# Greasy Patches Among Arginines: A Nanobody on an Smr Domain

## The site and the starting binder

Some protein surfaces offer a binder two kinds of chemistry at once. Here, greasy side chains that favor nonpolar partners sit among arginines, whose positive charges favor acids and repel other positive groups. A good binder must cover the first without mishandling the second. The target was an Smr domain-containing protein from Oscillospiraceae, and the binder was a nanobody, a single antibody domain that makes contact mainly through three loops, CDR1, CDR2 and CDR3. All structures and outcomes described here were computed from models and interface scores; none was measured in an experiment.

Target sequence: MKAITRELNLELGRPTADEALRRLEAELEAARHMNTPLLKLIHGYGSSGKGGRIRTASRKYLLAQQEKGRIAAVVPGERFTIFDETTRRALQQYPHLRQDRDLERENMGVTFVFMRRF

Starting binder sequence: QVQLVESGGGLVQAGGSLRLSCAASGFTLSDDLVYWYRQAPGKEREWVAAINWRKGRTRYADSVKGRFTISRDNAKNTVYLQMNSLKPEDTAVYYCNVLALRPRGPREEYWGQGTQVTVSA

Predicted complex (target, then binder):
């Protein structure tokens, strides 16, 4: 099953932001080890507060990992559109993303993480 | 079943205008993504414009921005591409593409047969 998106639902069990971040850290470490090319994080953004905090903590962590060279790109769901340059390059490398339900929908509750340069 | 029928192509002089239509049948457009693509002879198919049906938001390739307008008519279940200030490099077969949102799973992709646009110098 090449070029599939690994989905990680960081909201399962209604964790605290710290618990969700620990899950993300473990999953990112596993992805680096296993050479997983792409993750889709489901973290929410809603009125629950926890969803908003999970998004914030997760995106901050991912930006730091990108600066360290441990991940290649981060595309927030609100920028998952063919008019975003990073998204266009990702769609060329991973054509199955054209059919992703969130393309062009500005879903603030998801983030795409690309482990490999394209 | 599901069909997309493009129309409105033809031969036009540079600086002219054409309006393409894409009529959908077999389903009603709702949460779908609708695109126009084009393919010139010897080149790869490239995207031109997109509309999110539900929100009505639009996007354009840089090469056509300001000259082309994508729009919709809900009552006619139809998408349009208004093409103004046409240039010879706009010559291509234009395709309508729909990514239909399903209750579950990935979007389902449909293509029309295409309509030829030829822009003479």
């Amino acid at each position: 099953m090449k070029a599939i998106t690994r989905e990680l639902n960081l909201e399962l069990g209604r964790p605290t932001a710290d618990e969700a971040l620990r899950r993300l850290e473990a999953e990112l470490e596993a992805a680096r080890h296993m050479n997983t090319p792409l993750l889709k994080l489901i973290h929410g953004y809603g009125s629950s507060g926890k969803g908003g905090r999970i998004r914030t903590a997760s995106r901050k962590y991912l930006l730091a990992q990108q600066e360290k060279g441990r991940i290649a790109a981060v595309v927030p769901g609100e920028r998952f559109t063919i008019f975003d340059e990073t998204t266009r390059r990702a769609l060329q490398q991973y054509p199955h993303l054209r059919q992703d339900r969130d393309l062009e929908r500005e879903n603030m509750g998801v983030t795409f993480v690309f482990m490999r340069r394209f | 079943q599901v069909q997309l029928v493009e129309s409105g192509g033809g031969l036009v002089q540079a600086g002219g205008s054409l309006r393409l239509s894409c009529a959908a049948s077999g389903f009603t457009l709702s949460d779908d993504l609708v695109y126009w693509y084009r393919q010139a002879p010897g080149k790869e198919r490239e995207w031109v414009a997109a509309i999110n049906w539900r929100k009505g938001r639009t996007r354009y390739a840089d090469s056509v921005k300001g000259r082309f307008t994508i729009s919709r008519d809900n009552a006619k279940n139809t998408v349009y591409l208004q093409m103004n200030s046409l240039k010879p490099e706009d010559t291509a077969v234009y395709y309508c593409n729909v990514l239909a949102l399903r209750p579950r799973g990935p979007r389902e992709e449909y293509w029309g047969q295409g309509t030829q646009v030829t822009v003479s110098a």

Numbering simply runs along each chain as shown, not by an antibody scheme. The target's greasy residues at the site were I82, F83 and L103, its arginines R88, R98, R101 and R105, and its acids D100, E104 and E106. In the starting model, the binder's L33 in CDR1 lay against target L103 and E104, and its R59 in CDR2 against F83. CDR3 supplied most of the remaining contacts, including a salt bridge from E109 to target R98. This design was the first reference.

## The CDR3 edge

Step 1 made the edit E109→Y, in CDR3. The old glutamate formed the salt bridge with target R98. With E109→Y, the binder was predicted to hold the target less firmly, so the reference stayed. The model gave no reliable placement for Y109. The likely reason is charge: tyrosine is normally neutral and cannot replace glutamate's salt bridge to an arginine.

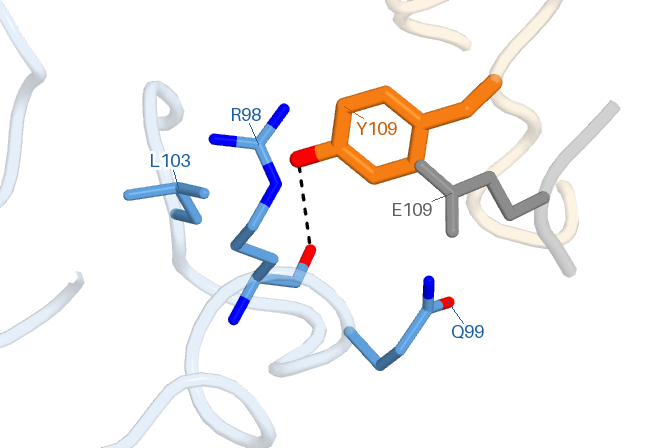
Close-up of E109→Y, with the old side chain in gray, the new one in orange and target residues R98, Q99 and L103 in blue. Only one of the repeated predictions is pictured each time, with dashes for its possible hydrogen bonds; the text counts only contacts that most of the models share.

Step 2 made the edit R102→S, also in CDR3. R102 had used its backbone, not its side chain, to hydrogen-bond with target R101. With the edit, the binder's hold on the target was predicted to loosen greatly, and the reference was kept. No trustworthy pose emerged. Serine also has a backbone that could form such a bond, so the contacts do not explain the size of the loss.

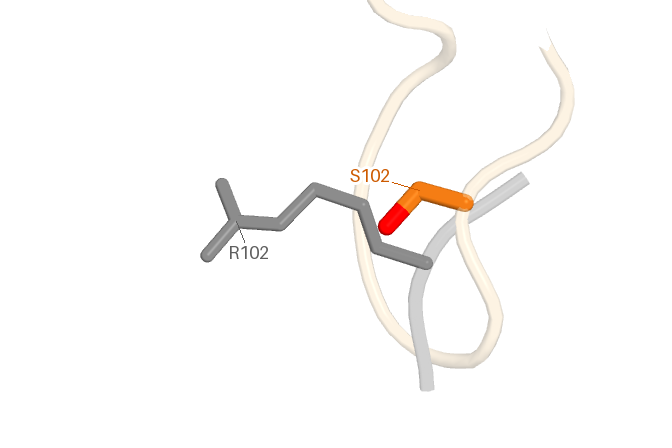
Close-up of R102→S, where no target residue is near enough to be drawn.

Step 3 combined D31→Q + R54→T + P106→K. D31 in CDR1 made only slight contact with target R105, R54 in CDR2 sat near that same arginine with a matching charge, and P106 in CDR3 rested against target Q99. According to the prediction, the trio made the binder worse at holding the target, and it was not carried forward. The new contacts could not be read with confidence. Losing an acid and adding a lysine may have suited this arginine-rich surface poorly, but the edits were not separated.

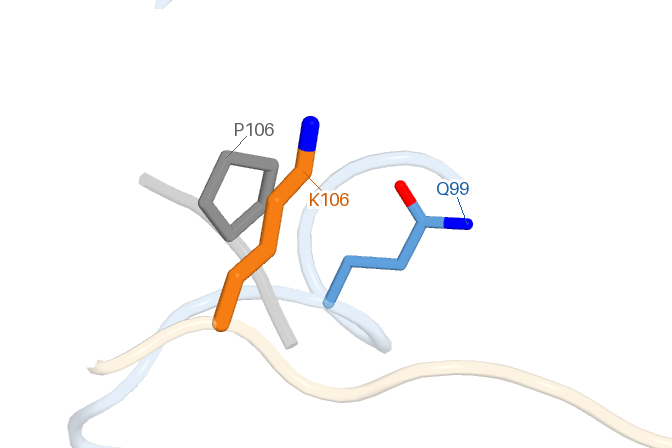
Close-up of P106→K beside target residue Q99.

## CDR1 and the ground around F83

Step 4 combined L33→P + Y35→S + L99→F. L33 touched target L103 and E104, Y35 grazed I82 and L103, and L99 in CDR3 lay against R98. With all three made, the binder was predicted to bind the target far better, and the variant became the new reference. The pose shifted. P33 now met E104, S35 only grazed I82, and F99 covered both R98 and L103. Elsewhere, the binder's E44 hydrogen-bonded to target Q92, N52 reached F83, and the backbone of G105 bonded to R105, while earlier contacts from N97, L101 and R102 were lost. Phenylalanine's broad aromatic face probably suited its two neighbors, though the gain belongs to the trio as a whole.

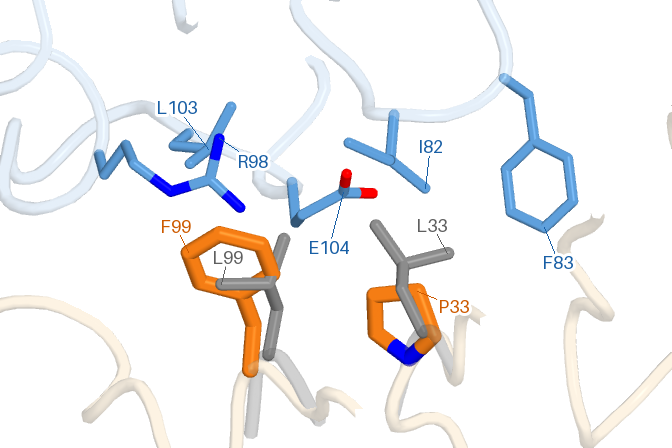
Close-up of L33→P and L99→F, with the old binder laid onto the new pose and target residues I82, F83, R98, L103 and E104 drawn.

Step 5 combined S35→L + N52→M + L101→Q. In the reference, S35 grazed target I82, N52 lay against F83, and L101 in CDR3 made slight contact with R105. With these edits, predicted binding to the target went down sharply, and the reference stood. The model did not settle on a dependable arrangement, so no contact accounts for the drop. Added nonpolar bulk at 35 and 52 may have disturbed the fit.

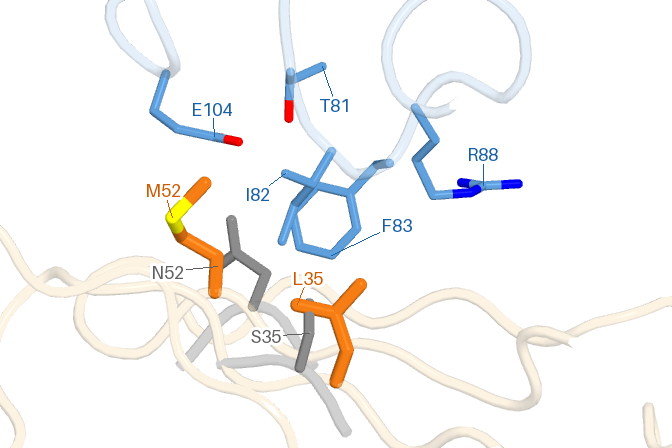
Close-up of S35→L and N52→M near target residues T81, I82, F83, R88 and E104.

Step 6 made the edit P33→M, in CDR1. The proline touched only target E104. The variant was predicted to associate with the target more readily than the reference, and it took over that role. M33 kept the contact with E104 and added I82 and F83. Binder W47, in the framework, and F99 both gained contact with I82 as well. Methionine's longer, flexible, nonpolar side chain probably covered the greasy patch better than proline could.

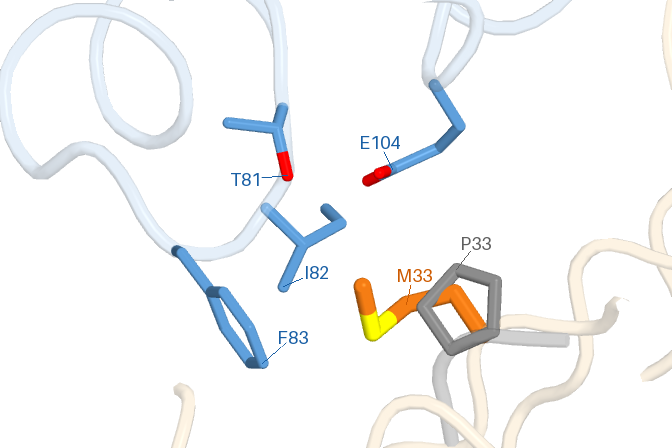
Close-up of P33→M with target residues T81, I82, F83 and E104.

Step 7 made the edit N52→K, in CDR2, where N52 lay against target F83. With N52→K, the binder was predicted to hold the target less firmly, and M33 remained in an otherwise unaltered reference. Yet K52 still touched F83 and gained a salt bridge with E106, while the backbone of R102 gained a hydrogen bond to R105. The contacts therefore do not explain the loss, and a new salt bridge was no guarantee of improvement.

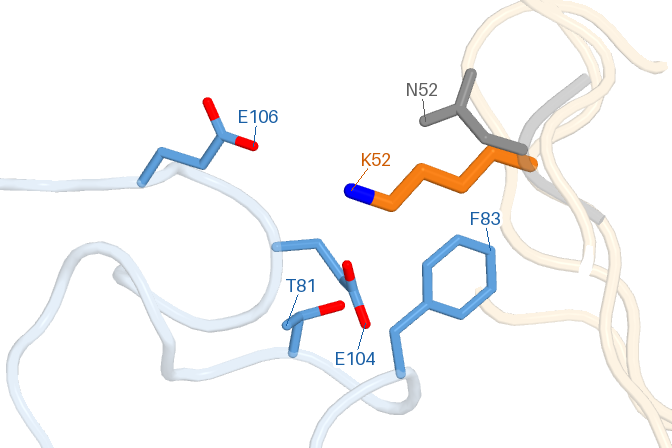
Close-up of N52→K with target residues T81, F83, E104 and E106.

Step 8 combined A50→F + N97→I + L101→G. A50 in CDR2 rested against target F83, while N97 and L101 in CDR3 only skimmed R98 and R105. The binder's hold on the target was predicted to loosen greatly, and the edits were dropped. None of the new side chains could be placed with confidence. Phenylalanine is much larger than alanine and may have been too big for position 50, but the other two edits share the result.

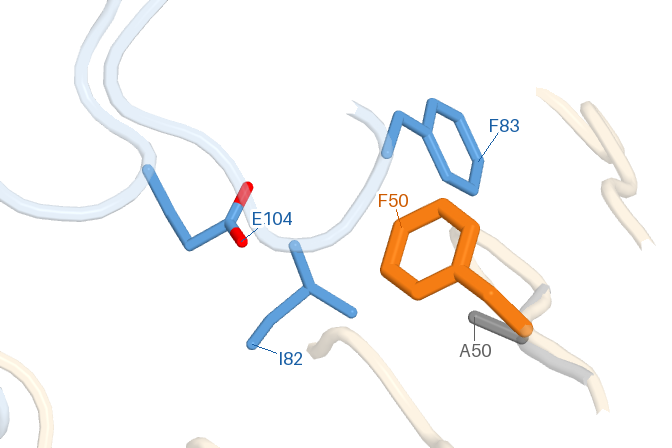
Close-up of A50→F, with the variant laid onto the earlier design's pose and target residues I82, F83 and E104 drawn.

## CDR3 together with its neighbors

Step 9 combined R57→Q + G105→V + R107→L. R57 in CDR2 touched target F83, and the backbone of G105 bonded to R105. The side chain of R107 hydrogen-bonded to the backbone of E104 and lay against that residue. According to the prediction, the trio made the binder much worse at holding the target, so the reference was retained. Q57 still met F83, and V105 kept its backbone bond, but L107 turned to L103. Contacts from W47 to I82 and from P106 to Q99 disappeared. A likely contributor is that leucine's side chain cannot form the hydrogen bond that arginine's had made.

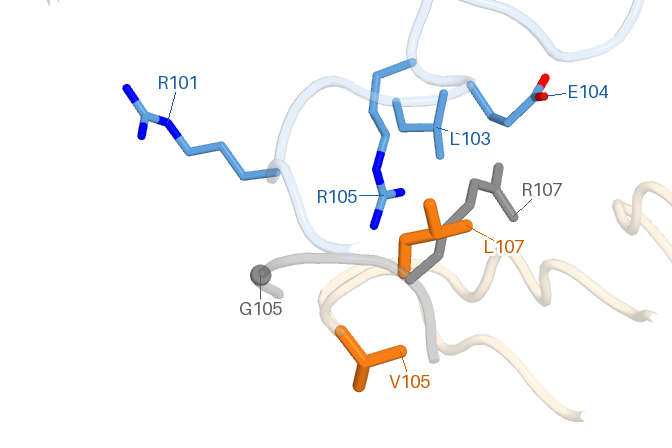
Close-up of G105→V and R107→L with target residues R101, L103, E104 and R105.

Step 10 combined D32→E + S35→Y + F99→L. D32 in CDR1 had no lasting contact with the target, S35 grazed I82, and F99 covered I82, R98 and L103. With these edits, the binder was predicted to bind the target far worse, and it did not replace the reference. No firm pose was found. Leucine lacks the aromatic face of phenylalanine, which may have mattered at 99, but this step cannot isolate that effect.

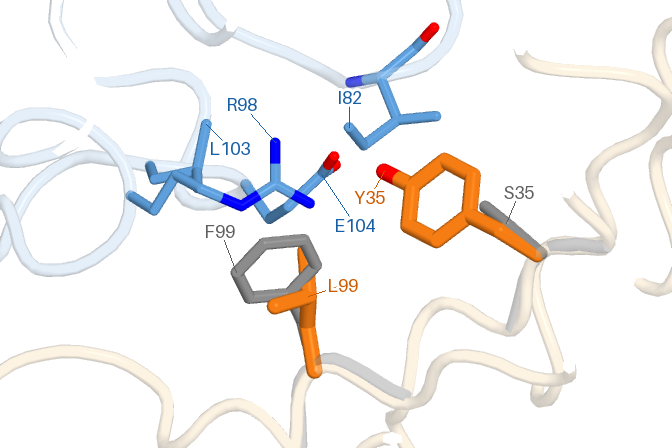
Close-up of S35→Y and F99→L, with the variant laid onto the earlier design's pose and target residues I82, R98, L103 and E104 drawn.

Step 11 combined N52→K + R59→V + E109→H. N52 and R59 both touched target F83, and E109 held R98 through its salt bridge. Predicted binding to the target went down sharply, leaving the reference in place. K52 and V59 still met F83, V59 also reached R88, and the side chain of R57 bonded to the backbone of F83. H109, however, had no steady partner, and in the shifted pose F99 left I82, R98 and L103 for E104 and R105. Loss of the negative charge opposite R98 probably contributed.

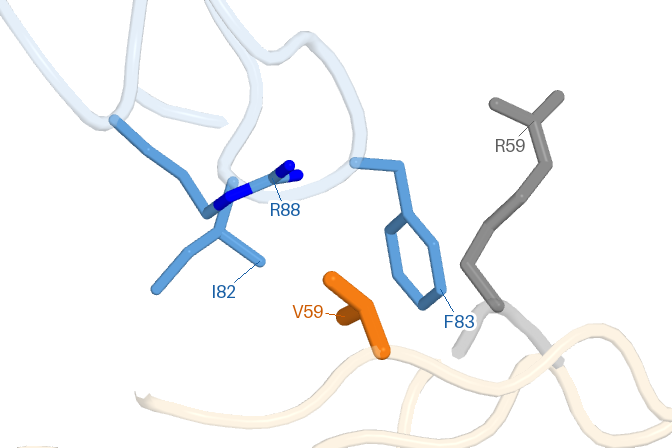
Close-up of R59→V with target residues I82, F83 and R88.

Step 12 combined L101→N + P106→H + R107→H. L101 only skimmed target R105, P106 rested against Q99 and R101, and R107 gripped E104 as before. The variant was predicted to associate with the target far less readily than the reference, which remained unchanged. N101 gained a hydrogen bond to R105, and H107 met Q99 and bonded to the backbone of D100. F99 reached E104, and the backbone of R102 bonded to R105. Against this, H106 touched nothing steadily, M33 lost E104, and G105 lost its backbone bond. The new polar contacts apparently did not make up for those losses.

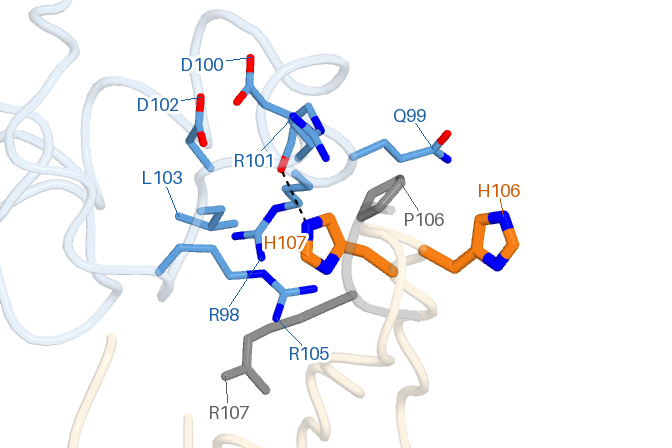
Close-up of P106→H and R107→H with target residues R98, Q99, D100, R101, D102, L103 and R105.

## CDR2, and back through the loops

Step 13 made the edit N52→L, at the position facing target F83. With N52→L, the binder was predicted to hold the target much less firmly, and N52 was kept. No reliable pose was available to show why. Leucine, like the lysine tried earlier, lacks asparagine's amide group, so that group may matter here even though F83 is greasy.

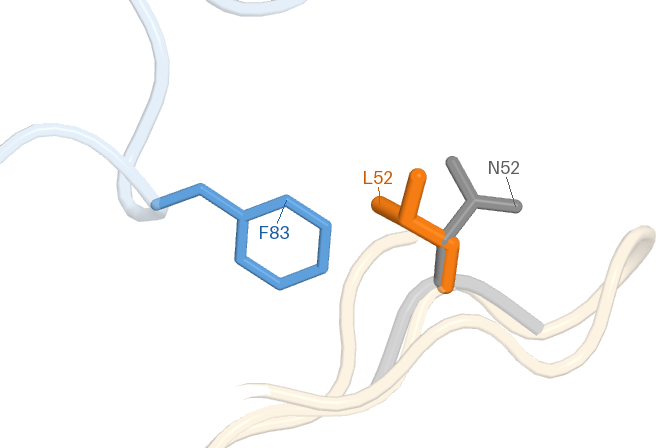
Close-up of N52→L, with the variant laid onto the earlier design's pose and target residue F83 drawn.

Step 14 combined A50→Q + N97→A + G105→T. A50 touched target F83, N97 skimmed R98, and G105 gave its backbone bond to R105. The binder's hold on the target was predicted to loosen, and the reference survived. The binder adopted a different pose, in which the side chain of Q50 bonded to the backbone of target R14, while A97 and T105 had no steady contacts. Glutamine's greater size may have displaced the small alanine's fit, but the three edits cannot be told apart.

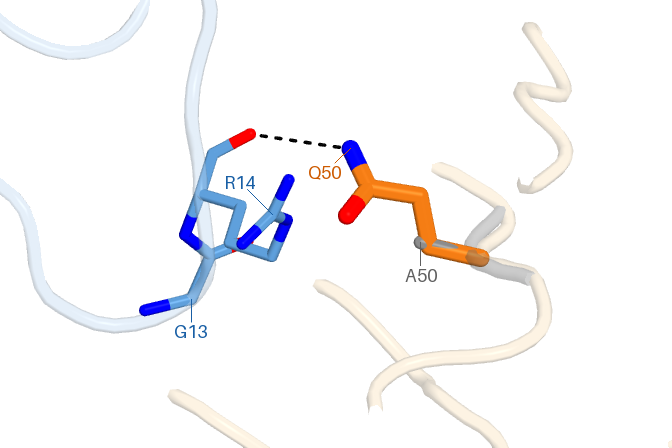
Close-up of A50→Q, with the old binder laid onto the new pose and target residues G13 and R14 drawn.

Step 15 combined M33→L + N52→W + G105→E. M33 covered target I82, F83 and E104, N52 met F83, and the backbone of G105 bonded to R105. According to the prediction, these edits made the binder much worse at holding the target, and none was adopted. L33 and W52 kept their predecessors' contacts, L101 gained E104, and R107 gained Q99. But E105 only grazed R105, W47 and F99 lost I82, and P106 lost Q99. The loss of supporting contacts is the likeliest visible cause.

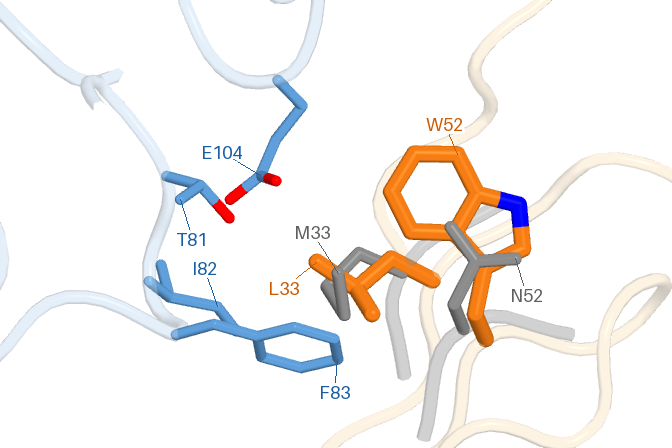
Close-up of M33→L and N52→W with target residues T81, I82, F83 and E104.

Step 16 made the edit P106→Y, in CDR3, where the proline rested against target Q99 and R101. With the edit, the binder was predicted to bind the target far worse, and P106 stayed. Y106 found no steady contact, and W47 lost I82. Tyrosine's much larger side chain probably did not fit where compact proline had.

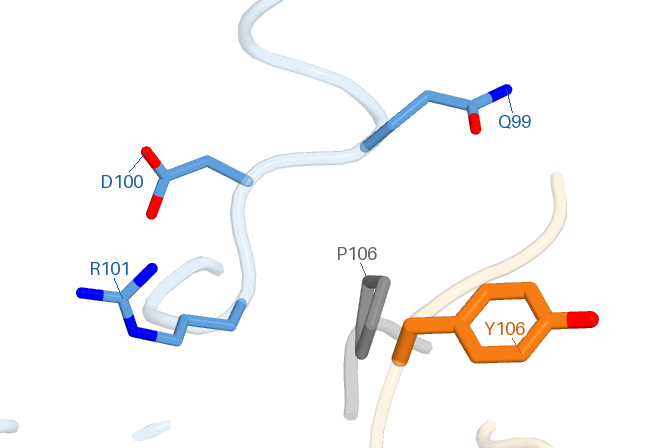
Close-up of P106→Y with target residues Q99, D100 and R101.

Step 17 made the edit M33→L alone, replacing the methionine that touched target I82, F83 and E104. Predicted binding to the target went down, and M33 was retained. L33 touched the same three residues, L101 gained E104, and the backbone of R102 bonded to R105. The damage appeared in CDR3: P106 lost Q99, and R107 gave up its hold on E104 and came near R105, where like charges repel. That probably outweighed the gains.

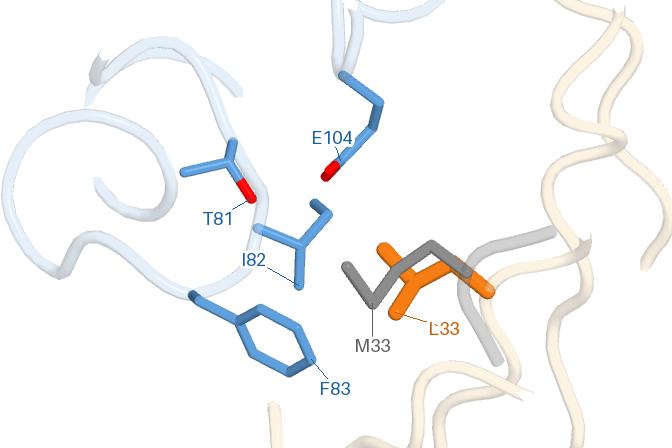
Close-up of M33→L with target residues T81, I82, F83 and E104.

## The best design and what the site wants

The best design overall was the reference set in step 6. It differed from the starting binder by L33→M + Y35→S + L99→F and was predicted to bind far better, through an interface modelled with moderate confidence.

Best binder sequence: QVQLVESGGGLVQAGGSLRLSCAASGFTLSDDMVSWYRQAPGKEREWVAAINWRKGRTRYADSVKGRFTISRDNAKNTVYLQMNSLKPEDTAVYYCNVFALRPRGPREEYWGQGTQVTVSA

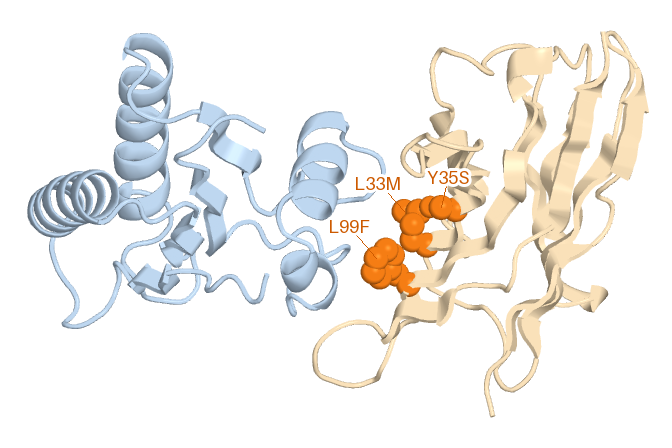
The whole final complex, with the target in pale blue, the binder in pale orange and the side chains that differ from the start as orange spheres.

For this target, the predictions favor a flexible nonpolar side chain at binder position 33, facing I82, F83 and E104. Methionine outranked both proline and leucine there in single edits, so greasiness alone was not enough. They also favor an aromatic residue at 99, against I82, R98 and L103, and a small serine at 35, though neither was tested alone.

Around F83, the predictions favor keeping N52: lysine and leucine each did worse alone. Small A50 also looks worth keeping, as do R57 and R59, but those positions were changed only in combinations.

In CDR3, an acid at 109 suits R98, and compact P106 suits Q99 and R101; single edits support both. Keeping R102 is favored too, for reasons the contacts leave unclear. G105, through its backbone, and R107, through its side chain, appear useful, with the doubt that comes from combined edits. What to avoid is removing the acid opposite R98, putting bulk at 106, or trusting one new polar contact to repay a disturbed fit elsewhere.